User: The target is deoxynucleoside kinase from Capnocytophaga.

Target sequence: MEEFVKLVEHILYMENFNTAITPDLKQKFIELNRTYGNNVPDKYKADVNRLYNSFRDKQSVEVDSNAYAVS

Starting antibody Fv, with heavy (HC) and light (LC) chains each numbered sequentially: VH: QVQLVQSGAEVKETGESLNISCKVSGNISGDFLISWVRQMPGNGLEWMGRINIDKSDTNYRPSFQGHVTISADKSTSTAYLQWRSLKASDTAMYYCARMMFGLSTWDTSKIGFDIWGQGTMVTVSS VL: EIVMTQSPLTLPVTPGAPASISCRSSQSLLFGLHLTLLDWYLQKPGQSPQLLIYLASNRFSGVPDRFSGSGSGTDFTLKISRVEAEDVGVYYCMQSGKISDFGQGTRLEIK

Computed backbone of the complex, before any changes:
């Protein structure tokens, strides 16, 4: 749980700088979200949902710049 | 290994324009955040602003907005600090610095200016 | 903008003695529940600044273990357990929001 919350906080901090989230971090987020996503502190529930949808949607958009890309 | 290499020292007069550079060398992946930091003679460090080189997204300390322009050339991985009209108070050492996010492993919390350029001394005479 | 206030501004130290530098912020530096956005830098004479401590308490790679950072919220401390001659320089705390703000610096001197 603490590991997942720390990962979420790092991603939110990176978004303050408009930095791209790497495929490895996206994959790690998705992996931990399966285990811990339902039990995150309430303050992060909306952010977790937003990040999940964003990372899932990007898997289907870009082929050459995203590890999760689908044609 | 990533390095920040700055352009050479400048001696200018009040009212002249100036463009100094910070070239990122080495193997780079992802977004790259460069900040400019001023150090006036005998004084401390003062953050001026930042650019995301890949996105050309800038943020300024309000006191520097409108006085300087921060820009980048993504194709050369170079950030720039530019003045349209120098003032004597612009006499200072100027550093560029990279902010790194170490985020590919479980022990990834590396946030800070981990790499600094060598500095560019700018001297502005009246 | 966050005001970062260091004390003392000048710190004369006998070689081998401990040193302690205080940094206070005008606002909490806590981002979320776990990220304390406070760094410490050393600028040795004639050199560019170098990162010592990030996220309040983590030593950067290659920094000797005699350096330690602590604190939370608005009050932070850098400690040097045994000062060496190579530690001379100006120490800065910095907060890492959308704007970065440095403290005034603390000049460490050997007496």
């Amino acid at each position: 749980m603490e590991e997942f919350v720390k990962l979420v906080e790092h991603i939110l901090y990176m978004e303050n700088f408009n930095t791209a989230i790497t495929p490895d971090l996206k994959q790690k987020f998705i992996e931990l979200n399966r285990t811990y996503g339902n039990n995150v502190p309430d303050k992060y529930k909306a952010d977790v949902n937003r990040l999940y949808n964003s990372f899932r949607d990007k898997q289907s958009v870009e082929v050459d710049s995203n590890a999760y890309a689908v044609s | 290994q990533v390095q920040l290499v700055q352009s050479g020292a400048e001696v200018k007069e009040t009212g002249e324009s100036l463009n100094i550079s910070c070239k990122v060398s080495g193997n780079i992946s992802g977004d790259f955040l460069i900040s400019w930091v001023r150090q006036m003679p005998g004084n401390g460090l003062e953050w001026m602003g930042r650019i995301n080189i890949d996105k050309s997204d800038t943020n300024y300390r309000p006191s520097f907005q409108g006085h300087v322009t921060i820009s980048a050339d993504k194709s050369t991985s170079t950030a720039y600090l530019q003045w349209r009209s120098l003032k004597a108070s612009d006499t200072a050492m100027y550093y560029c610095a990279r902010m790194m996010f170490g985020l590919s492993t479980w022990d990834t919390s590396k946030i800070g200016f981990d790499i600094w350029g060598q500095g560019t001394m700018v001297t502005v005479s009246s | 903008e966050i005001v970062m206030t260091q004390s003392p501004l000048t710190l004369p130290v006998t070689p081998g003695a401990p040193a302690s530098i205080s940094c206070r912020s005008s606002q909490s530096l806590l981002f979320g529940l776990h990220l304390t956005l406070l760094d410490w830098y050393l600028q040795k004479p004639g050199q560019s600044p170098q990162l010592l401590i990030y996220l309040a308490s983590n030593r950067f790679s290659g920094v000797p273990d005699r350096f330690s950072g602590s604190g939370s919220g608005t009050d932070f401390t850098l400690k040097i357990s045994r000062v060496e001659a190579e530690d001379v320089g100006v120490y800065y705390c910095m907060q890492s929001g959308k704007i970065s703000d440095f403290g005034q610096g603390t000049r460490l001197e050997i007496k």

All structures and changes in binding here are predictions, not measurements.

What does phenylalanine in place of HC Leu103 do?

Expert: It is expected to enhance affinity and becomes the running best. Leucine, in CDR-H3, only grazes target Leu25, whereas phenylalanine nestles against target Lys6, Leu7, His10, Leu25 and Lys28. The larger ring probably fills space between these helical residues.

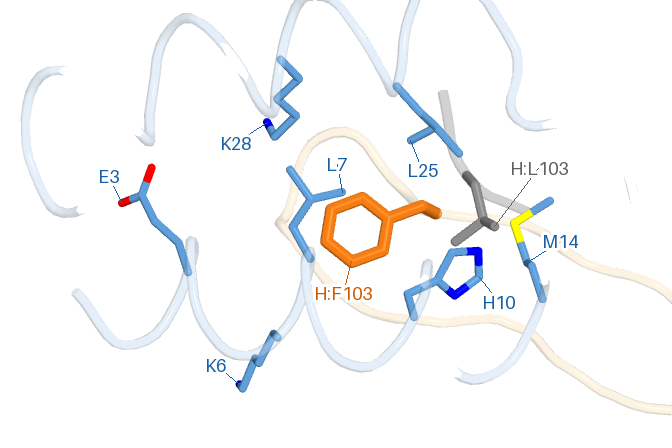
Phenylalanine (orange) in place of HC Leu103 (gray), with target residues including Leu7, His10 and Leu25 in blue. Each close-up shows one of several predicted models, with close polar atoms joined by dashes; only those that persist from model to model count as bonds in the text.

User: How about aspartate in place of HC Gly102, glycine in place of LC Leu33 and glutamine in place of LC Leu35?

Expert: The calculation strongly disfavors this design. In the running best, both CDR-L1 leucines contact target Glu9, and LC Leu33 also meets target Tyr44. No reliable binding arrangement emerges for the variant, so its contacts offer no explanation.

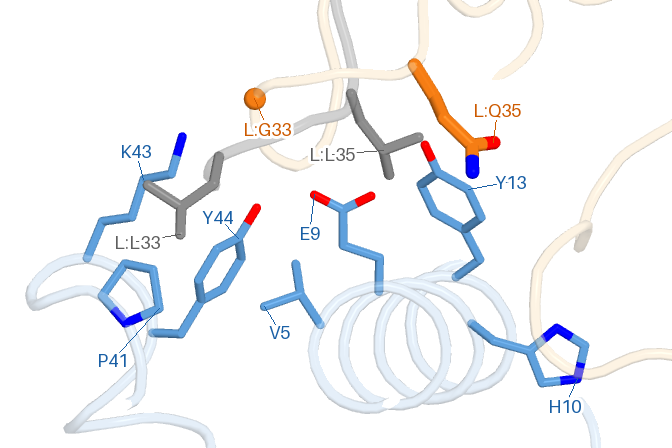
Glycine and glutamine in place of LC Leu33 and Leu35, with target Glu9 and Tyr44.

User: And asparagine in place of HC Asp107, methionine in place of LC Phe31 and phenylalanine in place of LC Leu37?

Expert: Together they are expected to reduce affinity greatly. Asparagine removes a like charge near target Glu3 but sacrifices a salt bridge to target Lys28. Both LC replacements still meet target Tyr13, while LC His34 loses a hydrogen bond to target Glu9. No single mutation can be blamed.

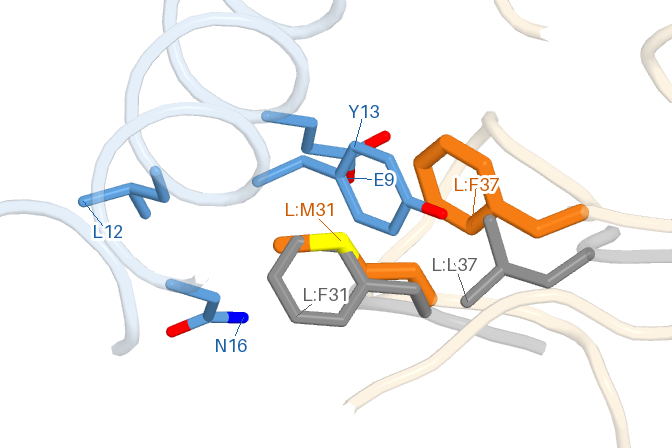
Methionine and phenylalanine in place of LC Phe31 and Leu37, with target Leu12 and Tyr13.

User: What about leucine in place of HC Ser109?

Expert: It is disfavored by the calculation. Serine hydrogen-bonds to target His10. Leucine loses that bond and lies against target Lys6, Leu7 and His10, the very contacts HC Phe103 now gives up, suggesting that the two compete for space.

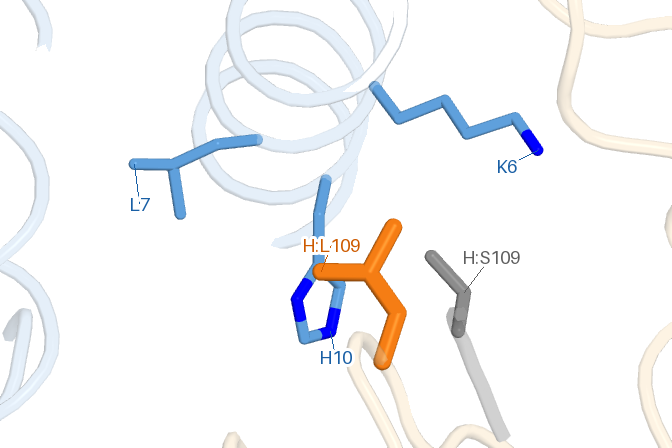
Leucine in place of HC Ser109, with target Lys6, Leu7 and His10.

User: What happens with lysine in place of HC Ser109, alanine in place of LC Gly32 and methionine in place of LC Leu37?

Expert: Sharply reduced affinity is expected. The mutations replace the serine bonded to target His10, a glycine skimming target Glu9 and a leucine against target Tyr13. The new complex is too uncertain to reveal which matters.

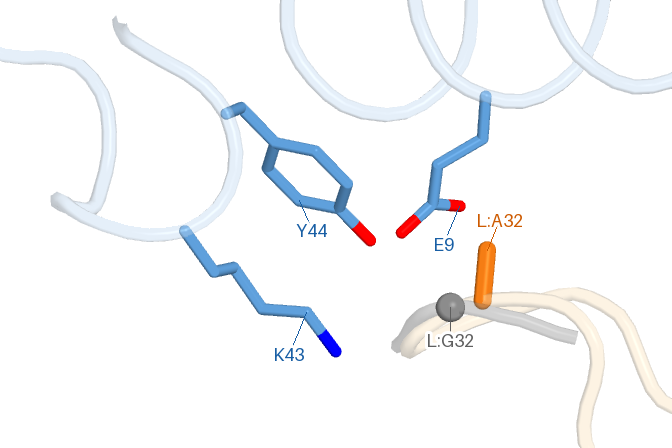
Alanine in place of LC Gly32, with target Glu9, Lys43 and Tyr44.

User: And asparagine in place of HC Lys55, threonine in place of HC Phe101 and serine in place of LC Phe31?

Expert: This design is heavily disfavored by the calculation. Asparagine loses lysine's hydrogen bond to the target Asn18 backbone. Threonine keeps target Phe17 but releases Tyr13 and Met14, and serine lets go of target Leu12 and Tyr13. The antibody shifts, plausibly because small polar groups cannot replace two rings on this hydrophobic surface.

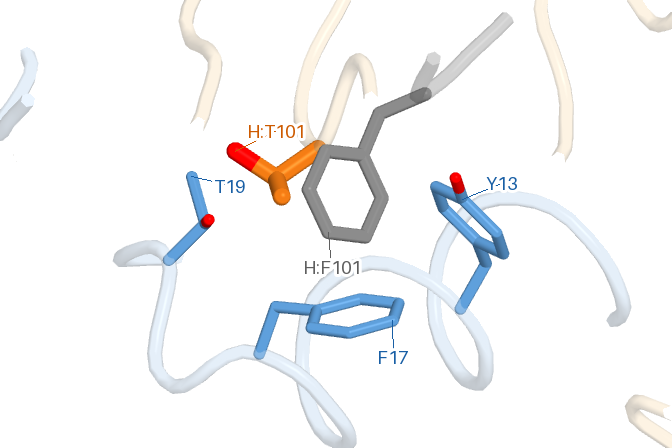
Threonine in place of HC Phe101, with target Tyr13 and Phe17 and the old binder overlaid on the new pose.

User: How does valine in place of LC Leu35 fare?

Expert: It is expected to reduce affinity substantially. Leucine rests against target Glu9, which valine scarcely reaches. Both are hydrophobic, so length and shape seem to matter.

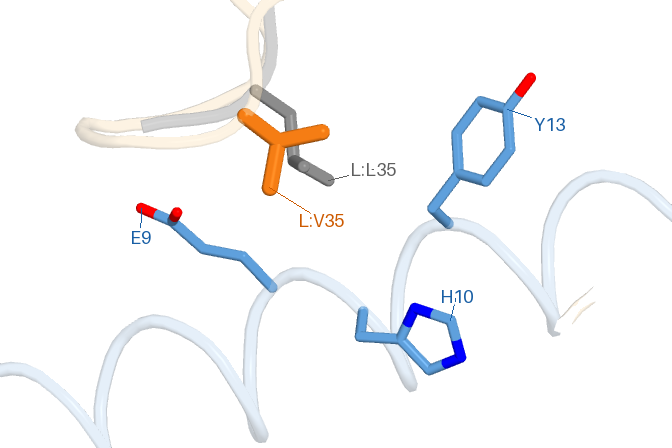
Valine in place of LC Leu35, with target Glu9, His10 and Tyr13.

User: What about aspartate in place of HC Asn52?

Expert: The calculation disfavors it. This CDR-H2 asparagine hydrogen-bonds to the target Asn18 backbone, while aspartate hardly makes contact. The bond probably needs the amide's hydrogen donor, which a carboxylate lacks.

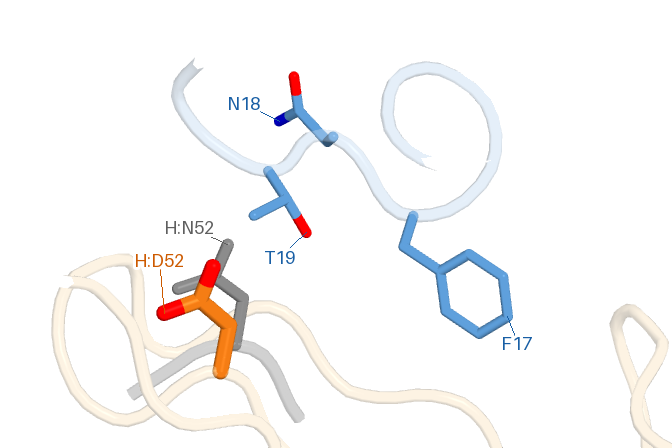
Aspartate in place of HC Asn52, with target Phe17, Asn18 and Thr19.

User: And serine in place of HC Asp31, glycine in place of HC Asp57 and tyrosine in place of HC Phe101?

Expert: Reduced affinity is expected. Serine loses aspartate's hydrogen bond to the target Ala20 backbone, while glycine gives up only marginal contacts. Tyrosine keeps target Met14 but trades Tyr13 and Phe17 for Thr19. Their effects cannot be separated.

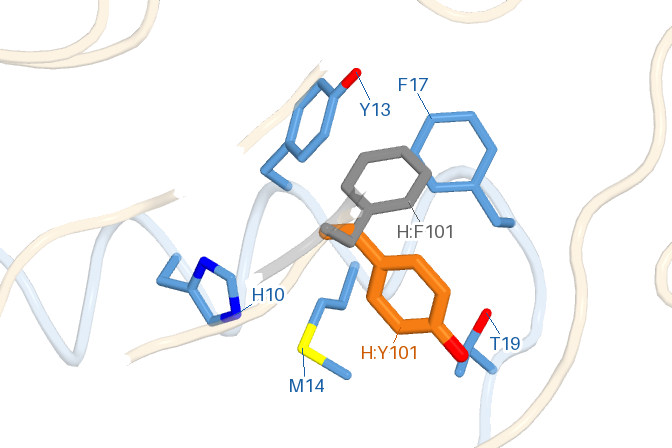
Tyrosine in place of HC Phe101, with target Tyr13, Met14, Phe17 and Thr19.

User: What comes of glutamine in place of LC Phe31, proline in place of LC Gly32 and methionine in place of LC Leu33?

Expert: The calculation disfavors them by a wide margin. Glutamine loses the ring's contacts with target Leu12 and Tyr13, and proline makes no lasting contact. Methionine meets target Tyr13 and Asn16 instead of Glu9 and Tyr44, suggesting that CDR-L1 is displaced.

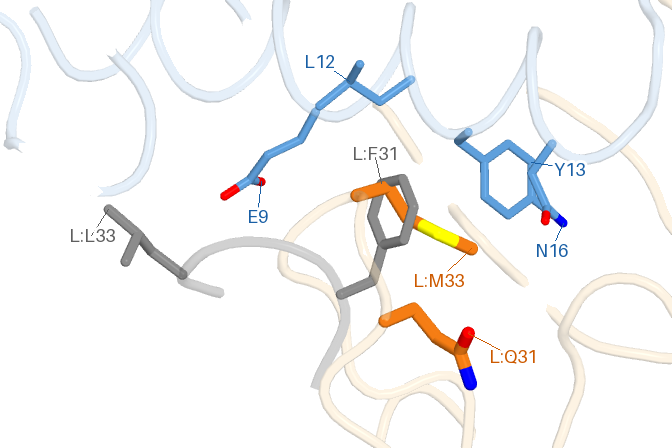
Glutamine and methionine in place of LC Phe31 and Leu33, with target Tyr13 and Asn16 and the old binder overlaid on the new pose.

User: How about glutamate in place of HC Gly102?

Expert: Predicted affinity is about the same, so glycine stays. Either residue only brushes target His10, and the added side chain apparently finds no useful partner.

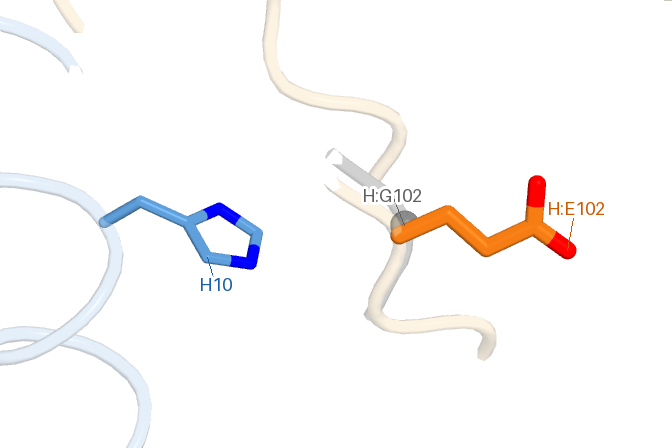
Glutamate in place of HC Gly102, with target His10.

User: And lysine in place of HC Phe103?

Expert: That is expected to reduce affinity. Lysine holds none of the ring's contacts. Its positive charge probably suits neither target Leu7 and Leu25 nor the like charges of target Lys6 and Lys28.

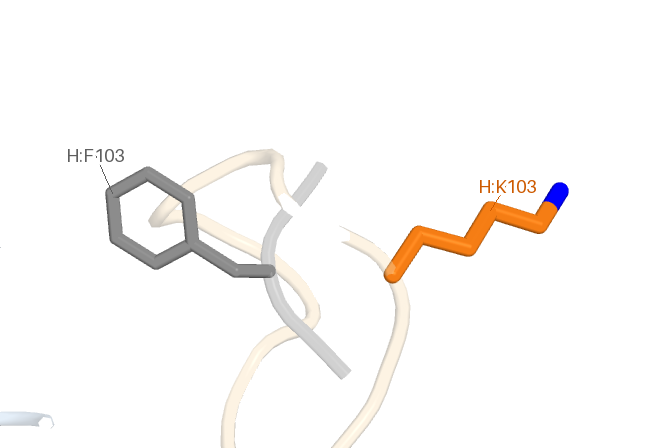
Lysine in place of HC Phe103, with the old binder overlaid on the new pose and no target residue close enough to draw.

User: What about tyrosine in place of HC Phe103?

Expert: The calculation has no clear preference, and phenylalanine stays. Tyrosine keeps target Leu7, His10 and Leu25, though not Lys6 or Lys28, suggesting that an aromatic ring against those retained residues is what counts.

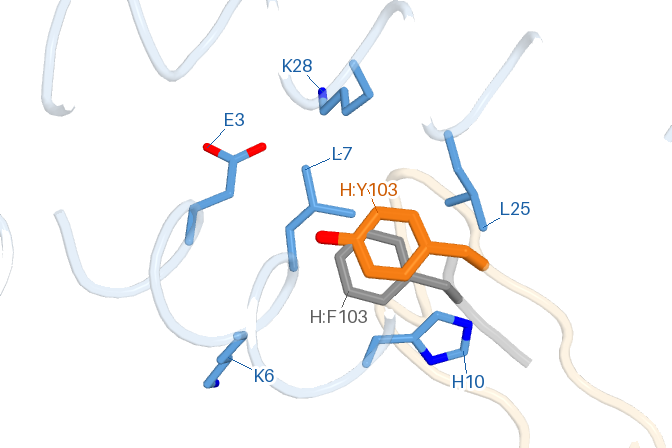
Tyrosine in place of HC Phe103, with target Leu7, His10 and Leu25.

User: And aspartate in place of HC Thr105, glutamate in place of HC Thr108 and tyrosine in place of LC Leu33?

Expert: This design is favored by the calculation, and all three mutations join the running best. Tyrosine preserves the backbone hydrogen bond to target Glu9 and the contact with Tyr44, adding target Pro41 and Lys43. Neither HC position steadily touches the target, before or after. The ring's broader reach may help, but no design isolates it.

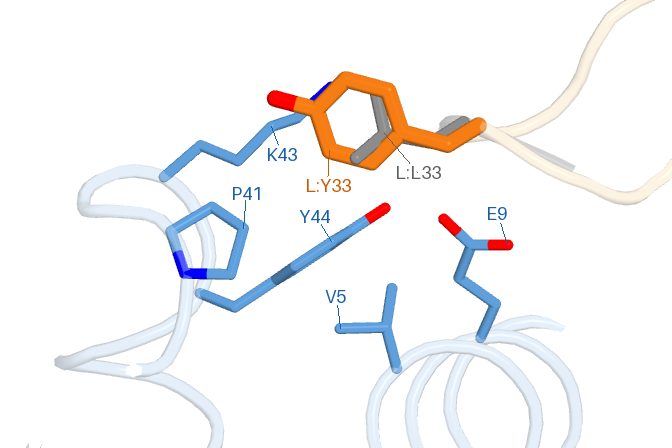
Tyrosine in place of LC Leu33, with target Glu9, Pro41, Lys43 and Tyr44.

User: What does threonine in place of LC Gly32 do?

Expert: It is expected to reduce affinity. Threonine hydrogen-bonds to target Glu9, which glycine only skims, but LC Phe31, Tyr33 and His34 lose packing against target Glu9, Pro41 and Glu2, respectively. Disturbing these neighbors seems to outweigh the new bond.

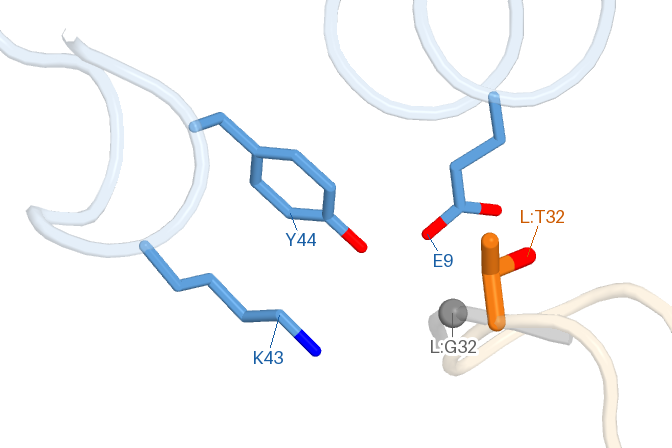
Threonine in place of LC Gly32, with target Glu9, Lys43 and Tyr44.

User: How about leucine in place of LC Gly97?

Expert: Enhanced affinity is expected, making this the running best. In CDR-L3, glycine grazes target Phe17 and leucine merely grazes target Tyr13, but neighboring LC Ser96 gains another hydrogen bond to that tyrosine. The benefit may be indirect, through a steadier loop.

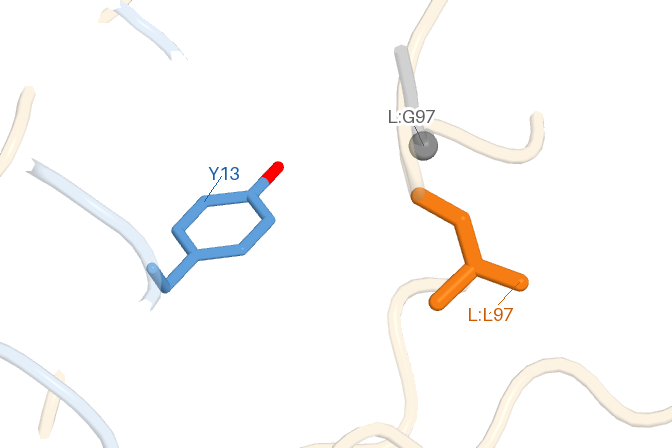
Leucine in place of LC Gly97, with target Tyr13.

User: And alanine in place of LC Leu35?

Expert: The calculation strongly disfavors it. Leucine now lies against target Glu9 and Tyr13, whereas alanine hardly reaches Glu9. LC His34 also loses hydrogen bonds to target Glu2 and Glu9. As with valine, the side chain appears too short.

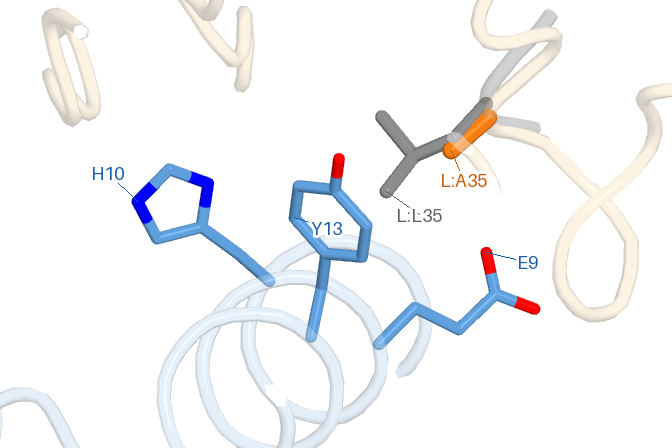
Alanine in place of LC Leu35, with target Glu9, His10 and Tyr13.

User: What about tyrosine in place of HC Ser29?

Expert: Expected affinity is essentially unchanged, so serine stays. Neither residue engages the target steadily from this CDR-H1 position, and a new contact between HC Phe101 and target Thr19 brings no evident gain.

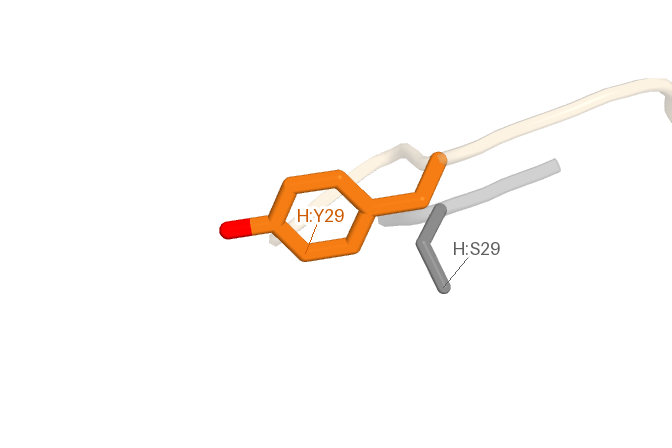
Tyrosine in place of HC Ser29, with no target residue close enough to draw.

User: Which design is best overall?

Expert: The one carrying HC Phe103, Asp105 and Glu108 with LC Tyr33 and Leu97. The calculation strongly favors it over the start, and its interface is confidently predicted.

Final sequence: VH: QVQLVQSGAEVKETGESLNISCKVSGNISGDFLISWVRQMPGNGLEWMGRINIDKSDTNYRPSFQGHVTISADKSTSTAYLQWRSLKASDTAMYYCARMMFGFSDWDESKIGFDIWGQGTMVTVSS VL: EIVMTQSPLTLPVTPGAPASISCRSSQSLLFGYHLTLLDWYLQKPGQSPQLLIYLASNRFSGVPDRFSGSGSGTDFTLKISRVEAEDVGVYYCMQSLKISDFGQGTRLEIK

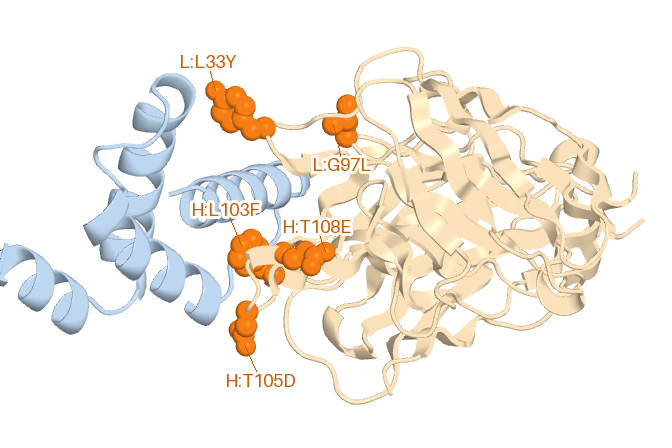
The final complex, with the target pale blue, the binder pale orange and the mutated side chains as orange spheres.

User: What does this target want from a binder?

Expert: The predictions favor an aromatic ring at HC 103 against target Leu7, His10 and Leu25, and leucine's reach at LC 35 beside target Glu9 and Tyr13. They favor small hydrogen-bonding residues too: HC Ser109 for target His10, and HC Asn52 for the target Asn18 backbone. LC Leu97 is preferred, perhaps for supporting LC Ser96.

With less certainty, since these positions change only in combinations, they favor HC Phe101 and LC Phe31 around target Tyr13, LC Tyr33 near target Tyr44, and HC Asp107 paired with target Lys28. They argue against shortening LC Leu35, adding bulk at HC 109 or LC 32, putting lysine at HC 103 or aspartate at HC 52, and disrupting the hydrogen bonds from LC His34 to target Glu9.